# Mutating a minibinder against gelsolin

The target was gelsolin from Percomorphaceae, possibly a single domain of it: MAFEDAGERAGLQVWRVENMELVPVPVSLYGGFYSGDAYLVLKTQENRRGTMQHHLHYWIGSDCSQDERGAAAIFAVQMDDFLQGKPVQNREVQGHESRTFSGYFKTGLKYMVTPEPDSSTR

The starting binder had 93 residues: NEEAMKRTLLKVPGENVDEYLRIVLEVANAENEPARFAGVPLIVFLMEYAQVESEEYDSEEDKEHAEIIKKSIAEDIKKQFEIVKKKYKLLKQ

Predicted structure:
């Protein structure tokens, strides 16, 4: 499963929704979000008893397709079930992210646009 | 959890709450995988809306943010329901 290691250690984990699949984002790319995509973001914290508490967010880009929004919703439920608890689920909307979500990314959030094949010389 | 979904539907901009609920449940439980994939996200969005609506917020800023989030969910509910209605029509033919 693409999220077998979800919530095993304290820290931040980010996945991108790609073609009905959940793909891990490399840590070096954390904080960058494509406006055309949806993402799952899991914050894991160890409490005083030594157990893990999970805060699951899913981030919705302003240009995200309805199919990807639906897929993100399904993946959030599946990850919630995998974590065997009642993780706090939070929808994060591009441009209206909660302070908690924004605070996970120390260098701030960066919105990226998927290049159009015929509109860019890059 | 029919009653919870019905209460949520009454709070989201829309009409024909009983029709919406019947259609959503029928499509979400269909053996046809494409129909189920349309219906399941709608159920998730409805429960998400209900969760945000039921929470208490400490500040006016948090209340305003919650309203933005609810509007986002409501738009998804509307769009997803149109997809579900198309699948439902196919199931009944």

The site combined a helical face of the target (Q66, R69, G70, A73, I74, V77) with strand residues Y58, R91 and V93 and the H96–R99 stretch. Binder helix 3 lay against the face's nonpolar part, while helix 4 ran from target R99 past R91 to Q66. All structures and binding outcomes here were computed, not measured.

## Step 1: E48G/E61G/H65V

E48G/E61G/H65V appeared to impair predicted binding severely, and the starting design remained the current lead. The glycines gave up salt bridges to target R91 and R99 and a hydrogen bond to Y58. Valine could not replace histidine's hydrogen bond to the target H96 backbone. The losses came together, so none could be singled out.

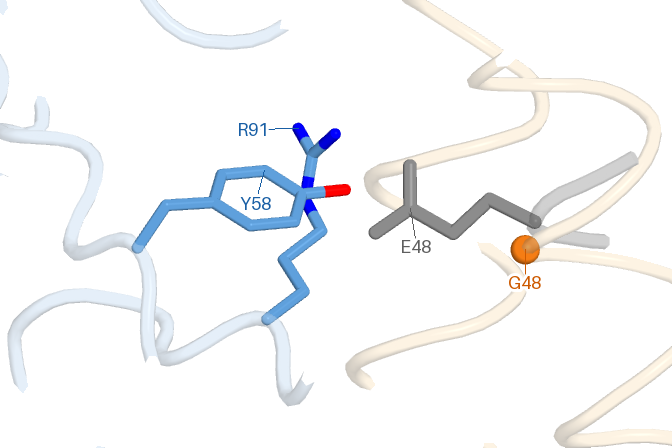
E48G near target Y58 and R91, with the old side chain gray, the new one orange and target residues blue. The close-ups each come from a single predicted structure, whose polar contacts are dashed; the text follows the consensus of the predictions, so the two can differ.

## Step 2: V44I/F45L/E48I

V44I/F45L/E48I was expected to lower affinity sharply and was dropped. Binder V44 and F45 had covered target A73, with V44 also reaching V77. No reliable complex emerged, but burying isoleucine against target Y58 and R91, where a carboxylate had been, plausibly contributed.

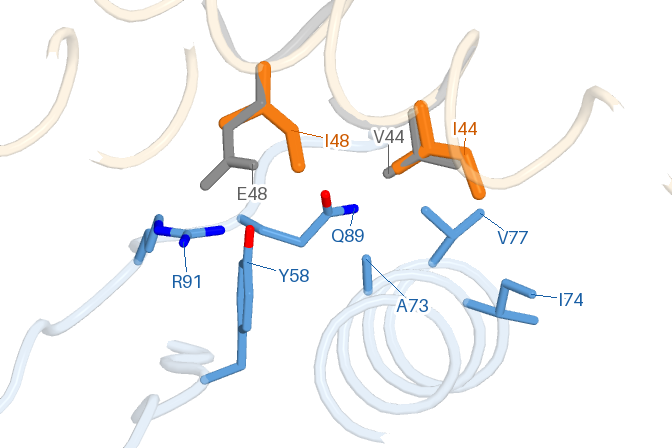
V44I and E48I near target Y58, A73, V77 and R91.

## Step 3: I73P

With I73P in the sequence, predicted affinity was far lower, and the mutation was discarded. The isoleucine had rested against target R91; the variant could not be placed with confidence. Proline lacks a backbone NH and probably disrupted helix 4.

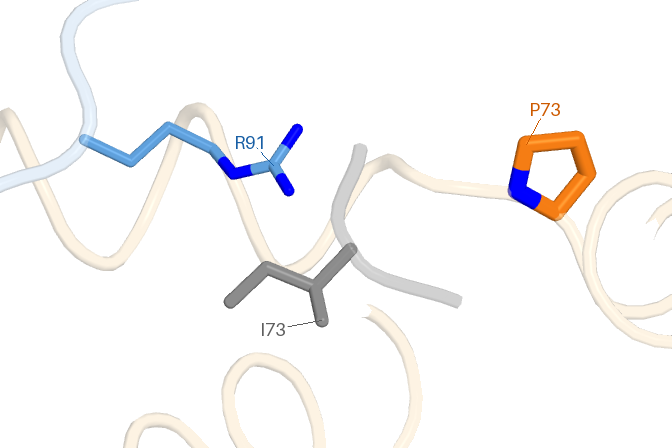
I73P overlaid on the earlier pose, beside target R91.

## Step 4: V40I/H65R/I73T

The verdict on V40I/H65R/I73T was improved predicted binding, making this the current lead. Binder T73 hydrogen-bonded to target R91, where isoleucine had only packed. Binder R65 kept the H96 backbone bond and reached further, to the target's R91 backbone, E97 and a salt bridge with E92. Binder I40, like valine, only grazed target I74. The gain belonged to the combination.

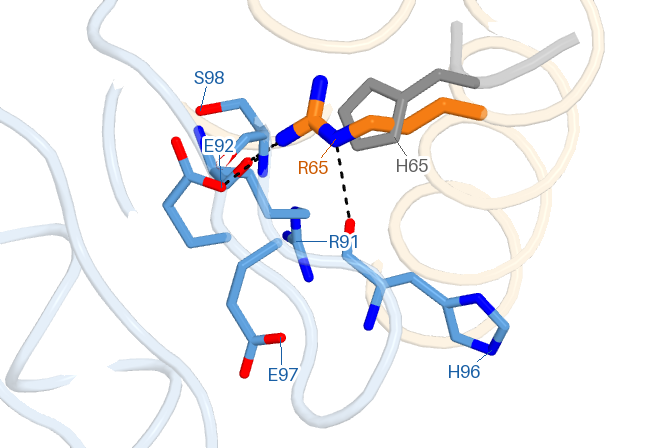
H65R among target R91, E92, H96, E97 and S98.

## Step 5: E61W/T73N/K79S

E61W/T73N/K79S was modelled as a much poorer binder than the current lead and was dropped. The replaced residues had paired with target R99, hydrogen-bonded to R91 and leaned on Q66, respectively. Without a trustworthy pose, the cause stayed open.

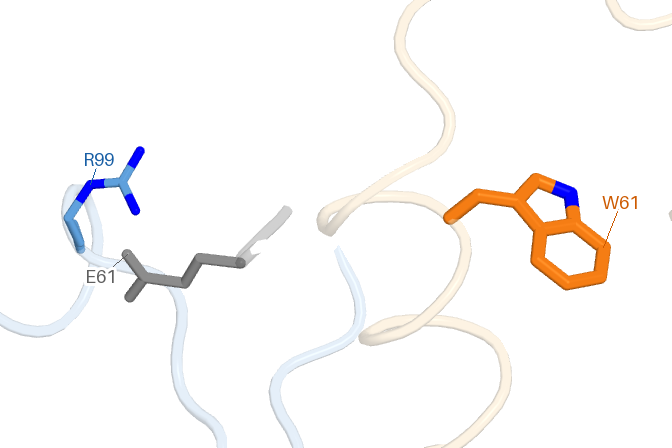
E61W overlaid on the earlier pose, beside target R99.

## Step 6: P41A

P41A appeared to improve predicted binding and was carried forward. Alanine sat against target G70 and I74 as proline had. Binder F37 gained target A71 and F45 gained R69, while contacts with target E97 and V93 lapsed. A small, helix-friendly residue probably let helix 3 settle better against this face.

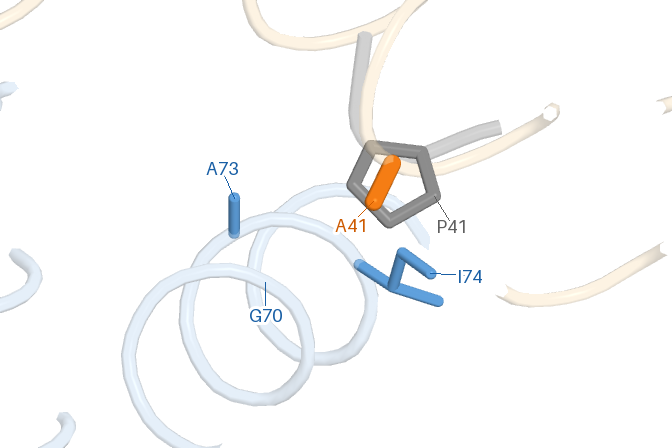
P41A facing target G70, A73 and I74.

## Step 7: P13V/R65H/Q80E

P13V/R65H/Q80E was expected to raise affinity and became the current lead. Binder E80 kept the hydrogen bond to target Q66 and added a salt bridge to R122. The restored histidine held target H96 and S98 but gave up E92 and the R91 backbone. Binder position 13 stayed off the interface, and some packing on target Q66, R69 and G70 was lost. Which mutation helped was unclear.

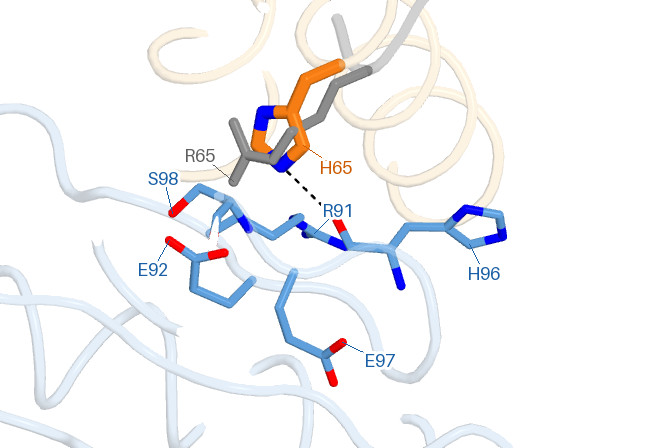
R65H beside target R91, E92, H96 and S98.

## Step 8: E48D

With E48D in place, predicted affinity was essentially unchanged, so E48 stayed. The shorter aspartate still hydrogen-bonded to target Y58 but lost the R91 salt bridge. That bridge seemed dispensable, although extra packing by binder F45 and I69 may have compensated.

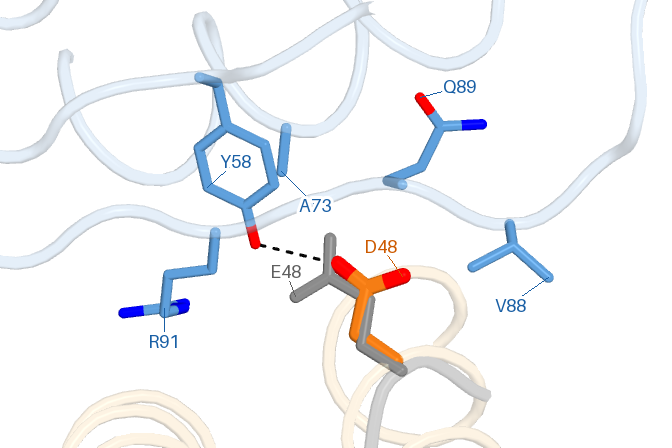
E48D near target Y58 and R91.

## Step 9: F37Y/T73W/E80K

F37Y/T73W/E80K came out with far poorer predicted binding and was discarded. Binder F37 had nestled among target M20, G70, A71, I74 and R122. No dependable pose was found. A hydroxyl in that niche, a bulky ring beside target R91 and a positive charge facing R122 were all possible liabilities.

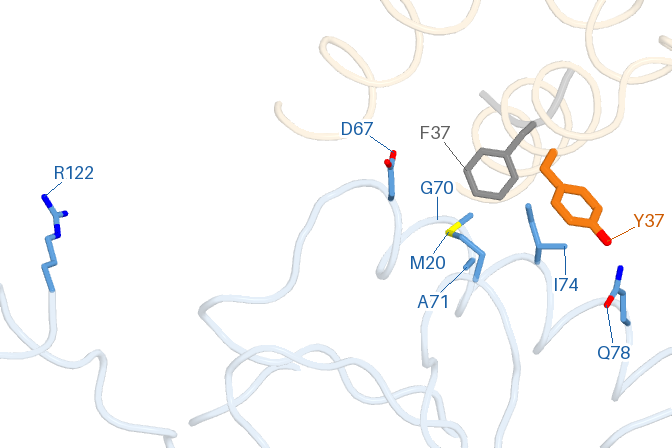
F37Y among target M20, G70, A71, I74 and R122.

## Step 10: E80Q

E80Q was predicted to be on par with the current lead, which stood. Glutamine kept the bond to target Q66 without the R122 salt bridge, suggesting that this charge pair alone had not driven the gain in step 7.

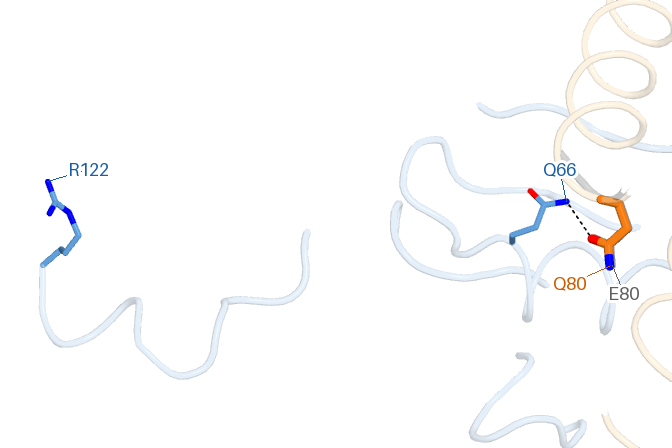
E80Q beside target Q66 and R122.

## Step 11: E61K/H65E/T73N

E61K/H65E/T73N appeared to have little effect on predicted binding and was not adopted. Binder K61 put a like charge near target R99, but E65 took over the salt bridge, perhaps offsetting it. Binder N73 packed on target R91 without threonine's hydrogen bond. Its tolerance here pointed toward E61W or K79S in step 5, though the backgrounds differed.

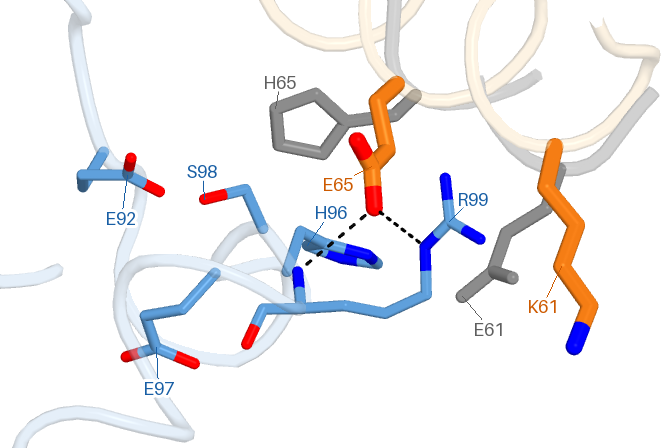
H65E and E61K near target H96, S98 and R99.

## Step 12: K87W

K87W was expected to leave affinity about intact and was not kept. Neither side chain made lasting contact with the target, so the large ring added no interface.

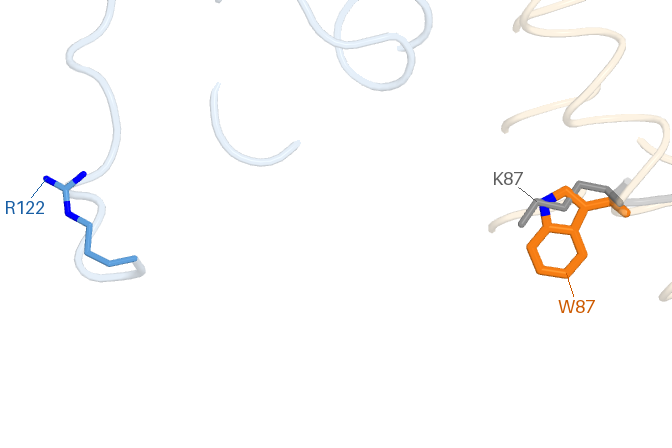
K87W shown with target R122.

## Step 13: A4V/Y20N/E80T

Once A4V/Y20N/E80T was introduced, computed affinity was about the same, and the current lead stood. Binder positions 4 and 20 lay outside the interface. Threonine preserved the hydrogen bond to target Q66, and the R122 bridge again seemed expendable.

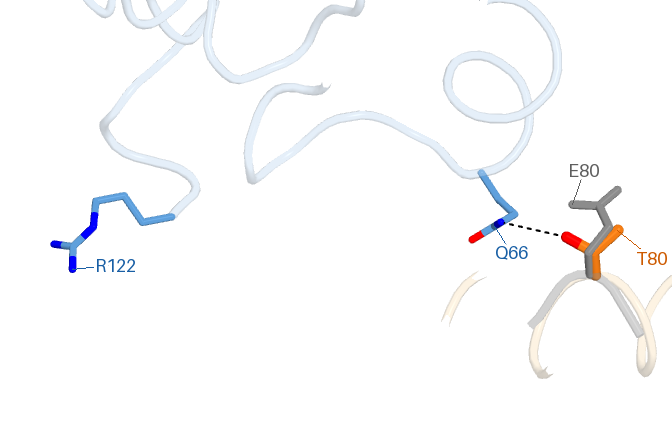
E80T beside target Q66 and R122.

## Step 14: A41L/T73Q/D76A

The verdict on A41L/T73Q/D76A was much poorer predicted binding, and it was dropped. Binder D76 had bridged target R69 and R91 and hydrogen-bonded to Q66, none of which alanine could do. Leucine added bulk near target I74, and glutamine replaced another R91 partner. No credible pose was available to separate these effects.

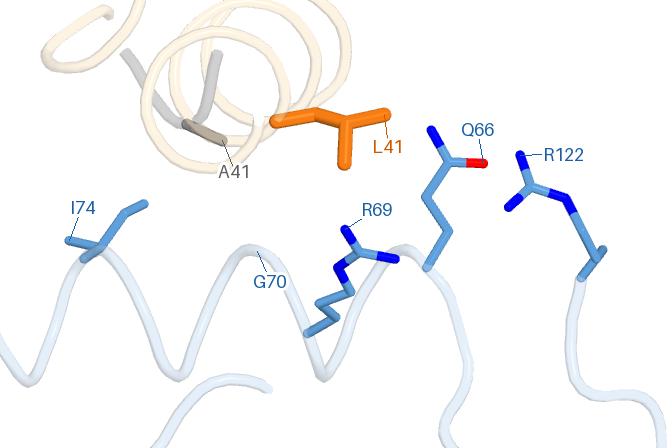
A41L near target R69, G70 and I74.

## Step 15: A41L/F45N/I83V

A41L/F45N/I83V was modelled as a far poorer binder and was discarded. Binder L41 touched target G70 and I74, but F37 lost M20, G70 and A71, as though leucine had propped the helices apart. Binder N45 traded packing on target A73 for a hydrogen bond to R91, and V83 lost a marginal contact. New polar bonds apparently could not repay the lost packing.

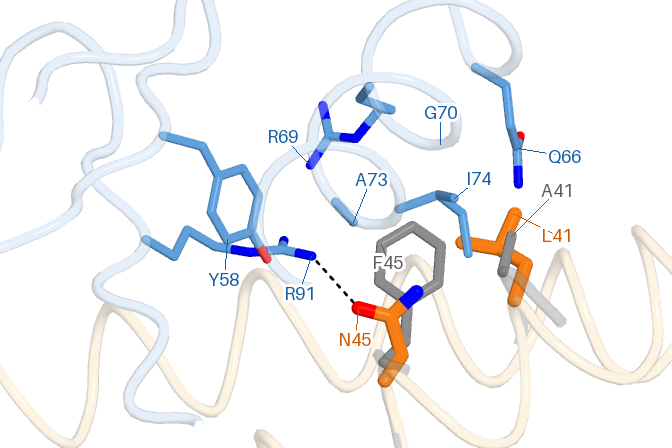
F45N and A41L near target G70, A73, I74 and R91.

## Step 16: H65R

H65R appeared to leave predicted binding about unchanged, so histidine stayed. Arginine regained the target E92 salt bridge and R91 backbone bond to no clear benefit. This hinted that the other mutations had mattered more in step 4.

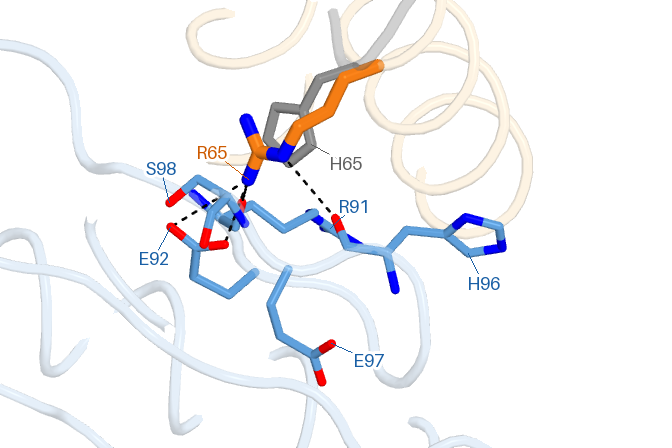
H65R beside target R91, E92, H96 and S98.

## Step 17: V44L/I69W/E80N

V44L/I69W/E80N was expected to lower affinity and was not kept. Binder L44 added target I74 to its contacts, and W69 spread over target Q89, N90 and R91. However, binder N80 lost its bonds to target Q66 and R122, and H65 switched from the target H96 backbone to E92. The larger side chains may have shifted the fit.

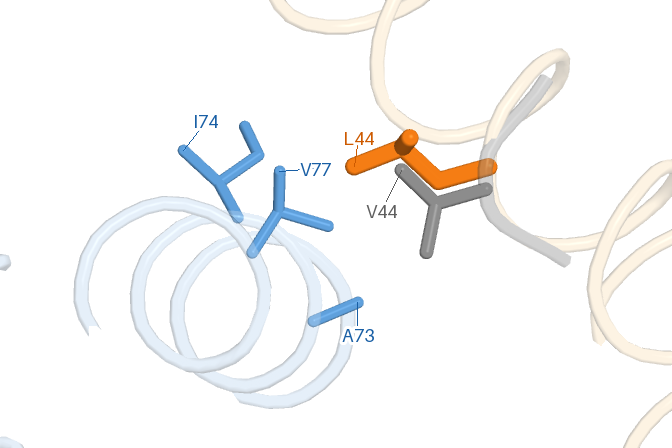
V44L against target A73, I74 and V77.

## Step 18: H65Y

With H65Y in the sequence, predicted affinity was about unchanged, and the current lead stood. Tyrosine still lay against target S98 and hydrogen-bonded to E92 instead of the H96 backbone, apparently an even exchange.

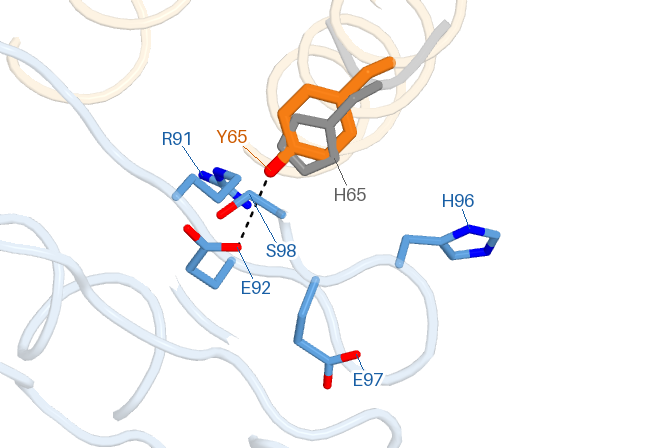
H65Y near target E92, H96 and S98.

## What this target wants

The best design came from step 7 and carried P13V/V40I/P41A/I73T/Q80E. It had a confidently modelled interface and was predicted to bind far better than the start.

Its sequence was: NEEAMKRTLLKVVGENVDEYLRIVLEVANAENEPARFAGIALIVFLMEYAQVESEEYDSEEDKEHAEIIKKSTAEDIKKEFEIVKKKYKLLKQ

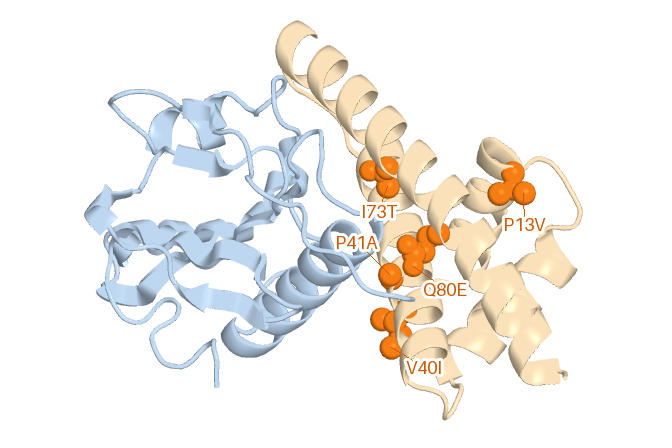
The final complex, with the target pale blue, the binder pale orange and side chains differing from the start as orange spheres.

On binder helix 3, the predictions favored close nonpolar packing against the target's G70–V77 face: phenylalanines at 37 and 45, aliphatic residues at 40 and 44, and alanine at 41, the only gain traced to a single mutation. Either acid served at binder 48, hydrogen-bonding to target Y58.

On helix 4, they favored polar partners for the target's arginines: S72 and T73 at R91, D76 between R69 and R91, and an acid at 61 or 65 near R99. Binder 80 accepted glutamate, glutamine or threonine, each bonding to target Q66, and 65 accepted several long or aromatic polar residues.

The predictions argued against proline at binder 73 and, less directly because other mutations accompanied them, against bulk at 41, 69 or 73, a polar residue at 45, and removing the acids at 48 or 76. Extra salt bridges at the edge of the site brought no clear predicted gain on their own.